# Mutations in a nanobody designed against an EthD domain-containing protein

The target was an EthD domain-containing protein from Alphaproteobacteria.

Target sequence: MAHATLIVTCSGGTYFDRDHYVDVHLPLALACWQRHGLESASAYFPRDADATDVSVGIYRFRDEDALHAALASAETEAVMADVPRFTDATVSRIVGTPL

Starting nanobody, numbered sequentially along the chain: DVQLVESGGGLVQAGGSLRLSCAASGFTAKYYFSYWGRQAPGKGREWVSGIYNKGGYTAYASSVKGRFTISRDNAKNTLYLQMNNLKPEDTALYYCVKFPFERGGGGVTFNGFTYWGQGTQVTVSS

Backbone model:
Amino acid sequence: MAHATLIVTCSGGTYFDRDHYVDVHLPLALACWQRHGLESASAYFPRDADATDVSVGIYRFRDEDALHAALASAETEAVMADVPRFTDATVSRIVGTPL
Amino acid sequence: DVQLVESGGGLVQAGGSLRLSCAASGFTAKYYFSYWGRQAPGKGREWVSGIYNKGGYTAYASSVKGRFTISRDNAKNTLYLQMNNLKPEDTALYYCVKFPFERGGGGVTFNGFTYWGQGTQVTVSS
């Protein structure tokens, strides 16, 4: 079974609440997308204060079909509605699969 | 033994209000999210509103935002949903869910069980 990963980067902006992201946003995403095969979600933050990216989120799904179902789901509205509560950064997404 | 028991459903006219309760027993988890879902006849399950057990953060589906308010009373181990300005399309079986997860390494992991109540019926007449 080939896992699929959603890589979400946040860059720029004027604020990023790391505690909200880890303590609230990741659990919210897991609760909303677990039914669509989300298995885990992790956050990485740059060590350098001058980094262009302010966060990287790694969302591991059961497979690629599950990932696409999650993104197309109504639950994604709740996940995206939470974003302004922790950041005004630009959000970009990359879908990856391991070899 | 974990039990989630919903109550407070019933028949109400459009524009009316109901307050749902979900009493939990036997549930012990350090990290969890609680939410209400609903299922109308012939439709899939819809996520409605959630609340995190640490702090007061809440989230709502767009279809209910501004009309429904989720809350909890930790001393009573009870989750609530205040539903105002009810519409016929809110008619559904409403159920509560507790979703425990693990935290570590800057992340969250689901590798366990989701707990479900049996539901309480809400019927909104026009």

All structures and binding effects described here, however plausible, were computed and not measured.

## 1. Tyr57 and Val108

With glutamine in place of Tyr57 and tryptophan in place of Val108, the nanobody's predicted affinity fell. In the parent, Tyr57 of CDR2 hydrogen-bonded to target Asp82, while Val108 of CDR3 sat among target Leu26, Pro27, Leu30 and Ala41. Tryptophan may have been too bulky there, but the complex could not be modelled reliably, and neither mutation could be singled out.

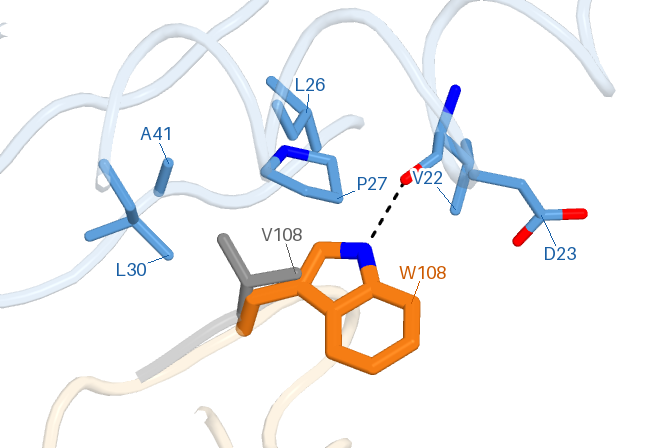
Tryptophan in place of Val108 near target Leu26, Pro27, Leu30 and Ala41, with the old side chain gray, the new one orange and target residues blue. Only one of the repeated predictions is pictured each time, with dashes for its possible hydrogen bonds; a bond that most other predictions lack is treated as absent in the text.

## 2. Tyr52

Leucine in place of Tyr52, in CDR2, was predicted to boost binding. The tyrosine had touched target Pro27 and hydrogen-bonded to the backbone of target Asp23. Leucine gave up that bond but packed against both Val24 and Pro27, suggesting that a compact aliphatic group suited this nonpolar face of the target helix. Binder Arg103 also gained a hydrogen bond to the backbone of target Val22. This design became the parent.

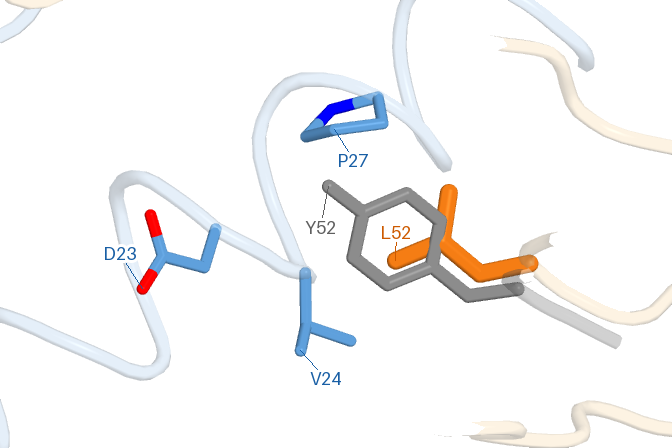
Leucine in place of Tyr52, with target Asp23, Val24 and Pro27.

## 3. Phe33 and Val108

Predicted affinity decreased sharply with arginine in place of Phe33 and isoleucine in place of Val108. Phe33, in CDR1, had rested on target Leu28 and Ala31. No dependable binding mode emerged, so the cause could have been a charge on that nonpolar patch, crowding by the larger isoleucine, or both.

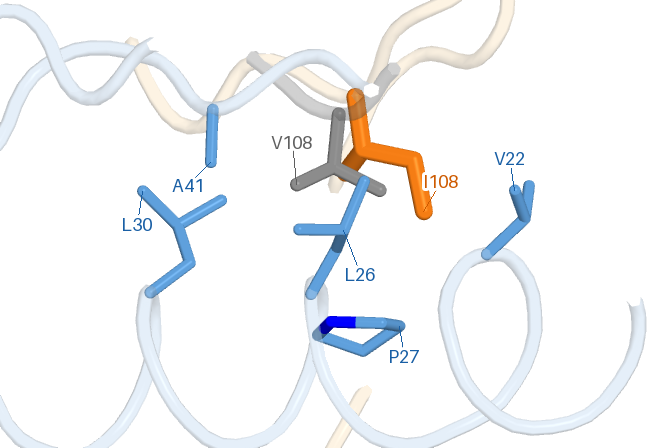
Isoleucine in place of Val108, overlaid on the parent's pose, with target Leu26, Pro27, Leu30 and Ala41.

## 4. Tyr57 and Arg103

Aspartate in place of Tyr57, with glutamine in place of Arg103, was expected to reduce affinity greatly. The parent's Tyr57 hydrogen-bonded to target Asp82 and Arg85, and its Arg103, in CDR3, reached the backbone of target Val22. The new carboxylate might have repelled Asp82, although the model was too uncertain to show this.

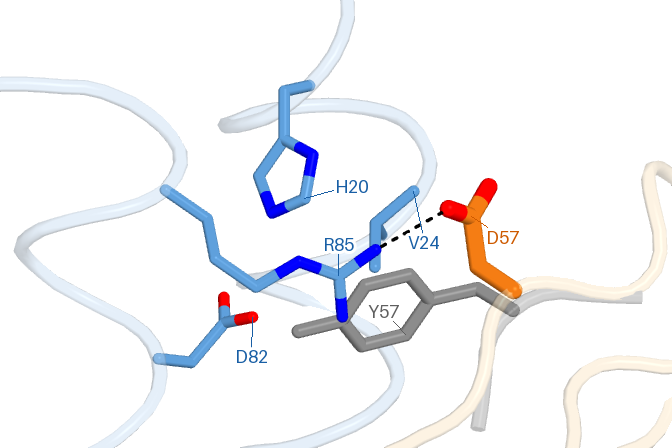
Aspartate in place of Tyr57, with target His20, Val24, Asp82 and Arg85.

## 5. Tyr57 and Arg103

Methionine in place of Tyr57 and isoleucine in place of Arg103 were together predicted to be very harmful. Neither nonpolar side chain could be expected to reproduce the parent's hydrogen bonds at these positions. The nanobody's placement was again unresolved, leaving each mutation's share unknown.

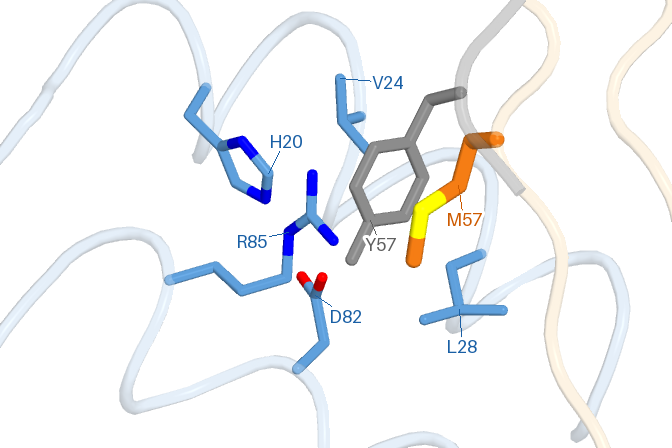
Methionine in place of Tyr57, with target His20, Val24, Leu28, Asp82 and Arg85.

## 6. Tyr57

On its own, histidine in place of Tyr57 was predicted to diminish binding. Tyrosine had lain against target His20, Val24 and Arg85 and hydrogen-bonded to Asp82 and Arg85. Histidine kept only the Val24 contact, probably because its shorter ring could not reach the charged pair.

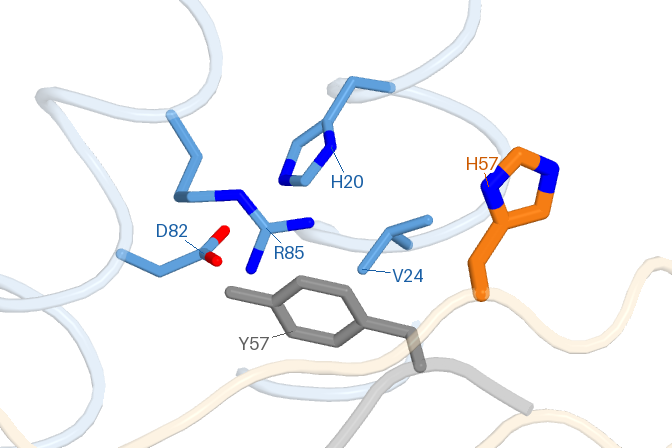
Histidine in place of Tyr57, with target His20, Val24, Asp82 and Arg85.

## 7. Tyr57

Predicted affinity fell with alanine in place of Tyr57. Like histidine, alanine touched only target Val24. The two single mutations suggested that, in this parent, the tyrosine's longer reach and hydroxyl group were useful.

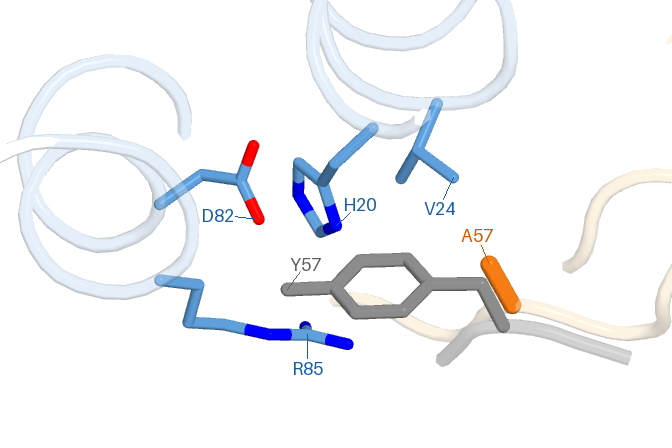
Alanine in place of Tyr57, with target His20, Val24, Asp82 and Arg85.

## 8. Phe33 and Val108

Leucine in place of Phe33, with tyrosine in place of Val108, was expected to reduce affinity substantially. Leu33 touched target Ala31 and Gln34 but no longer Leu28. Tyr108 kept the backbone bond to target Ala41 and added a hydrogen bond to the backbone of target Val22.

The nanobody shifted, however, and its framework Trp47 left target Leu28, Cys32 and Ala78 for Arg35. The local gains may therefore have come at the expense of nonpolar packing elsewhere.

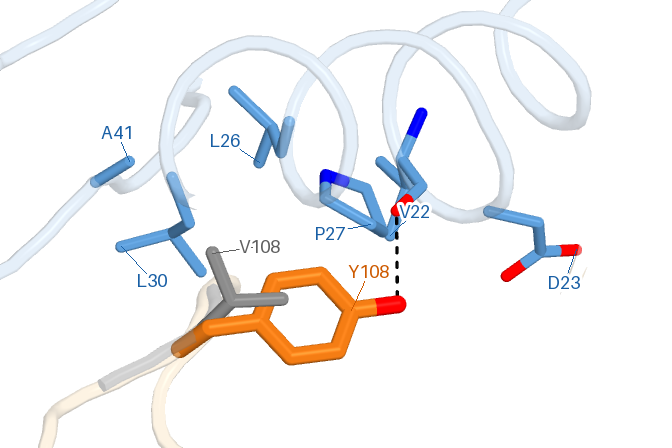
Tyrosine in place of Val108, with target Val22, Leu26, Pro27, Leu30 and Ala41.

## 9. Phe101

With leucine in place of Phe101, predicted affinity fell steeply. This CDR3 ring had covered target Pro27 and Leu30, and without it no credible complex was obtained. Because leucine is also hydrophobic, the site seemed to need the size or flat face of the ring.

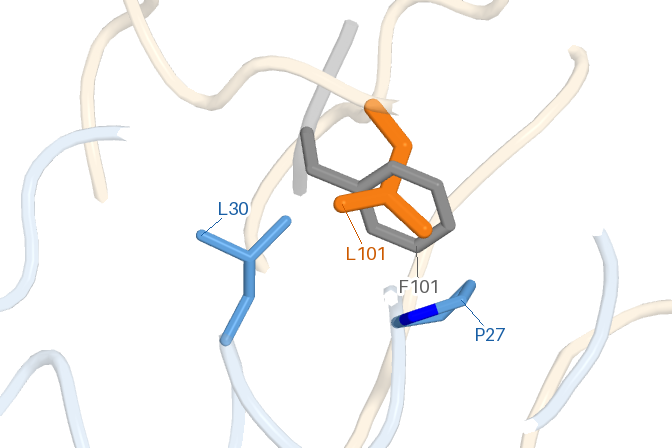
Leucine in place of Phe101, with target Pro27 and Leu30.

## 10. Phe99 and Val108

Leucine in place of Phe99 and phenylalanine in place of Val108 were predicted to diminish binding severely. Phe99, in CDR3, had spanned target Leu30, Ala31 and Gln34. Lost aromatic packing there and excess bulk at binder position 108 were both plausible causes, but the structure was too uncertain to distinguish them.

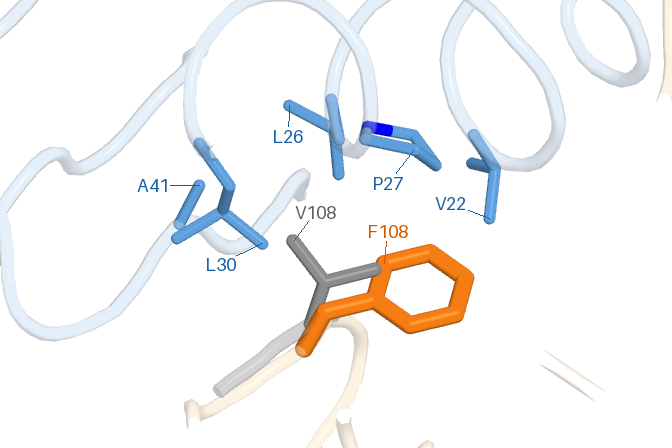
Phenylalanine in place of Val108, with target Val22, Leu26, Pro27, Leu30 and Ala41.

## 11. Tyr57 and Phe99

Predicted affinity decreased with phenylalanine in place of Tyr57 and aspartate in place of Phe99. Phe57 touched target Val24, Leu28 and Asp82 but, lacking a hydroxyl, lost the tyrosine's hydrogen bonds. Asp99 bonded to target Gln34 while abandoning Leu30 and Ala31, and binder Trp47 lost contact with target Leu28 and Cys32. The new polar bond apparently did not offset these losses.

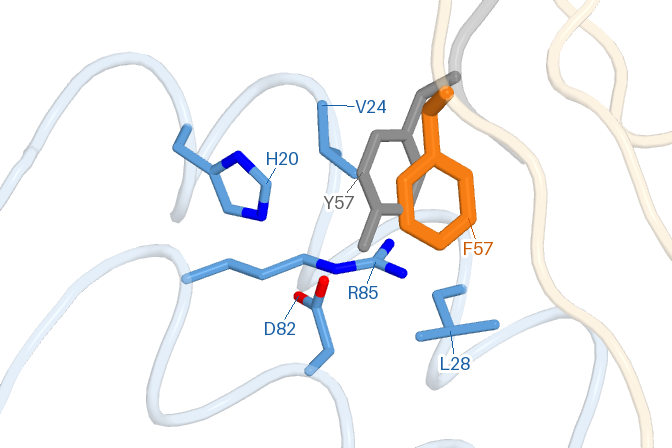
Phenylalanine in place of Tyr57, with target His20, Val24, Leu28, Asp82 and Arg85.

## 12. Arg103

Histidine in place of Arg103 was predicted to be harmful. It retained the bond to the backbone of target Val22 and added packing and a hydrogen bond with Asp23, so the contacts did not explain the outcome. Arginine's positive charge may have mattered beside the acidic Asp23.

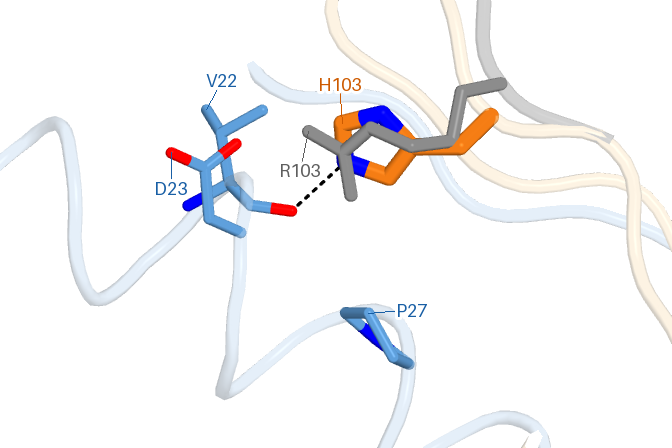
Histidine in place of Arg103, with target Val22, Asp23 and Pro27.

## 13. Tyr35 and Phe110

Phenylalanine in place of Tyr35, with leucine in place of Phe110, was expected to reduce affinity. Either ring at CDR1 position 35 only grazed the target. In CDR3, Leu110 preserved the contacts with target Leu30 and Gln34 and the backbone bond to Glu39. Binder Arg103 lost its bond to target Val22, but the mutated sites offered no clear explanation.

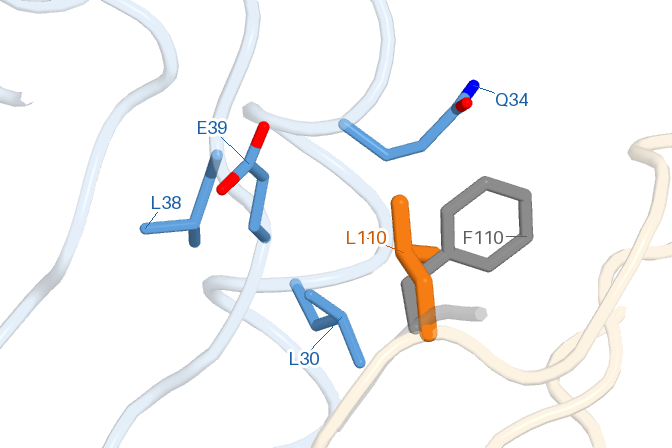
Leucine in place of Phe110, with target Leu30, Gln34, Leu38 and Glu39.

## 14. Phe33 and Gly55

Predicted affinity rose markedly with alanine in place of Phe33 and asparagine in place of Gly55. Ala33 still touched target Ala31 but released Leu28, which binder Tyr57 now contacted. In CDR2, where glycine had made no steady contact, Asn55 hydrogen-bonded to the backbone of target Asp23.

Relief of crowding against the helix, the added bond, or both may have been responsible, as neither mutation was tested alone. This design became the parent, with Leu52 retained.

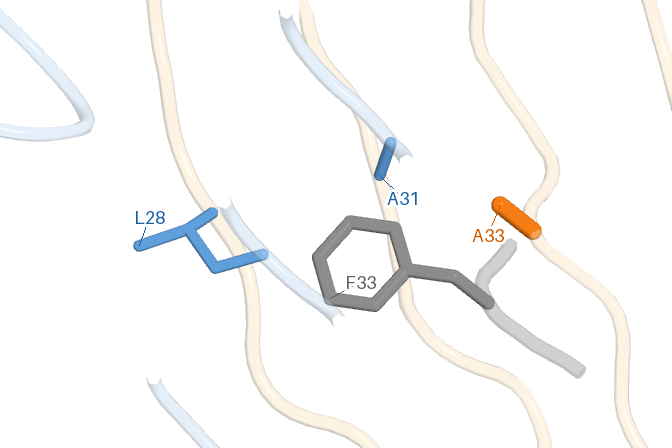
Alanine in place of Phe33, with target Leu28 and Ala31.

## 15. Tyr57 and Phe113

Alanine in place of Tyr57 and proline in place of Phe113 were together expected to enhance affinity. Ala57 lost the hydrogen bond to target Asp82 and merely brushed Val24 and Leu28, while binder Ala59 settled onto Leu28. Position 113, in CDR3, had no persistent target contact before or after.

Ala57 alone had lowered predicted affinity in design 7, so its effect may have depended on the newer parent, or proline may have compensated by restraining the loop. The contacts did not settle this. Both mutations were carried forward.

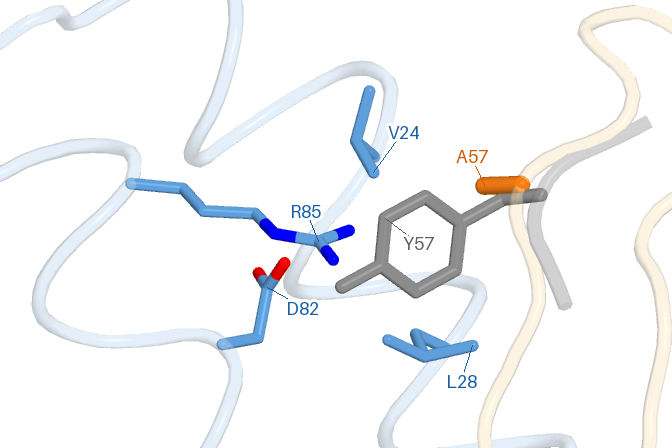
Alanine in place of Tyr57, with target Val24, Leu28, Asp82 and Arg85.

## 16. Phe110

Proline in place of Phe110 was predicted to diminish binding. Proline touched target Leu30 and Glu39 but lost the packing on Gln34 and the backbone hydrogen bond to Glu39. Binder Val108 also stopped packing against target Ala41. Having no amide hydrogen, proline probably disrupted the pairing of CDR3 with the target strand.

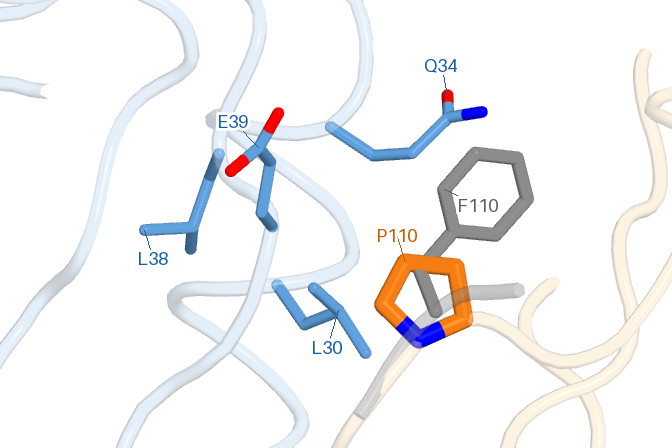
Proline in place of Phe110, with target Leu30, Gln34, Leu38 and Glu39.

## 17. Phe99 and Phe101

With alanine in place of Phe99 and serine in place of Phe101, predicted affinity decreased greatly. The rings had together covered target Pro27, Leu30, Ala31 and Gln34. Neither small replacement held a contact, and the nanobody adopted a different pose, consistent with the loss of a hydrophobic anchor.

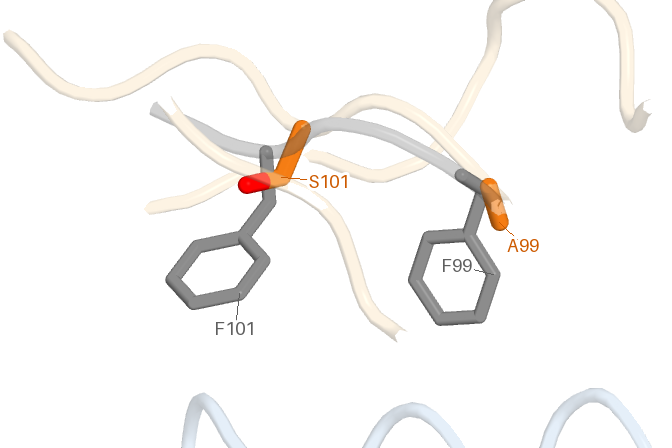
Alanine in place of Phe99 and serine in place of Phe101, with the parent overlaid on the new pose.

## 18. Arg103 and Thr109

Valine in place of Arg103, with histidine in place of Thr109, was predicted to be highly harmful. In this parent, Arg103 formed a salt bridge with target Asp23, whereas valine made no lasting contact. Further along CDR3, Thr109 had touched target Ser40, while His109 bonded to Ser42 and packed against Tyr44 in a different binding pose. Either the lost charge pair or the larger residue along the strand could have driven the rearrangement.

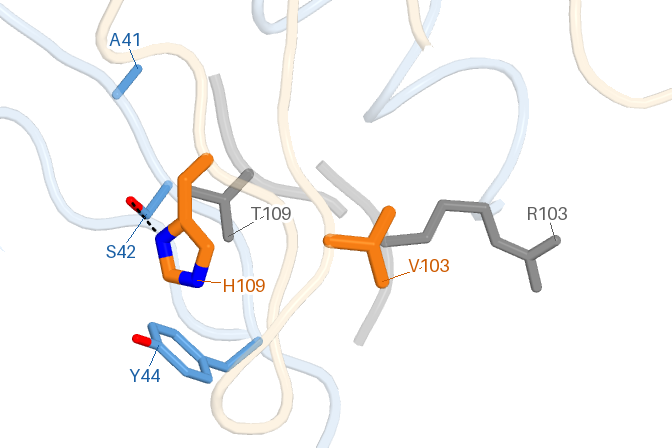
Histidine in place of Thr109 and valine in place of Arg103, with the parent overlaid on the new pose beside target Ala41, Ser42 and Tyr44.

## Final design

Design 15 was the best overall, with a confidently modelled interface and much higher predicted affinity than the starting nanobody. Its new residues were Ala33, Leu52, Asn55, Ala57 and Pro113.

Final sequence: DVQLVESGGGLVQAGGSLRLSCAASGFTAKYYASYWGRQAPGKGREWVSGILNKNGATAYASSVKGRFTISRDNAKNTLYLQMNNLKPEDTALYYCVKFPFERGGGGVTFNGPTYWGQGTQVTVSS

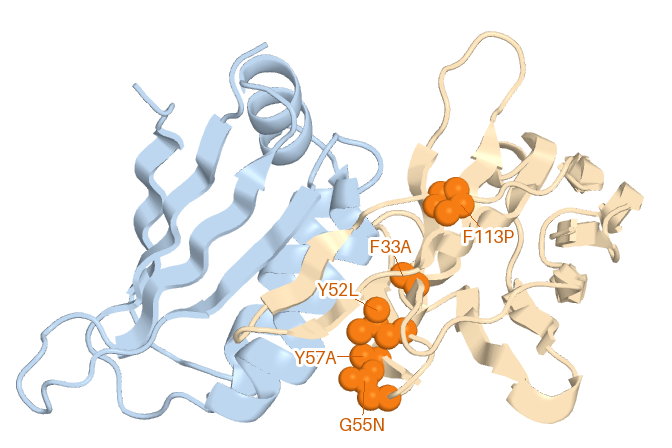
The final complex, with the target pale blue, the nanobody pale orange and side chains that differ from the start as orange spheres.

## What the predictions favored

The predictions favored hydrophobic coverage of the target helix from Leu26 to Gln34, supplied by aromatic rings at binder positions 99, 101 and 110 and a compact valine at 108. The evidence was clearest for Phe101, where even leucine was costly. Every larger residue at 108 fared worse, though always alongside a second mutation. Framework Trp47, which was never mutated, extended the coverage to target Cys32, Arg35, Glu75 and Ala78.

Beside this core, binder Gly106, Val108 and Phe110 paired through their backbones with target Ala43, Ala41 and Glu39, respectively. Target Asp23 offered a polar anchor, with its side chain engaged by binder Arg103 and its backbone by Asn55.

In CDR1 and CDR2, the models preferred leucine to tyrosine at 52, and alanine at 33 together with asparagine at 55. Position 57 depended on context: tyrosine was preferred in the earlier parent, and alanine was favored only with Pro113 in the later one. The predictions argued against shrinking the CDR3 rings that met the helix, enlarging Val108, removing the positive charge at 103, or placing proline in the strand-pairing segment at 110.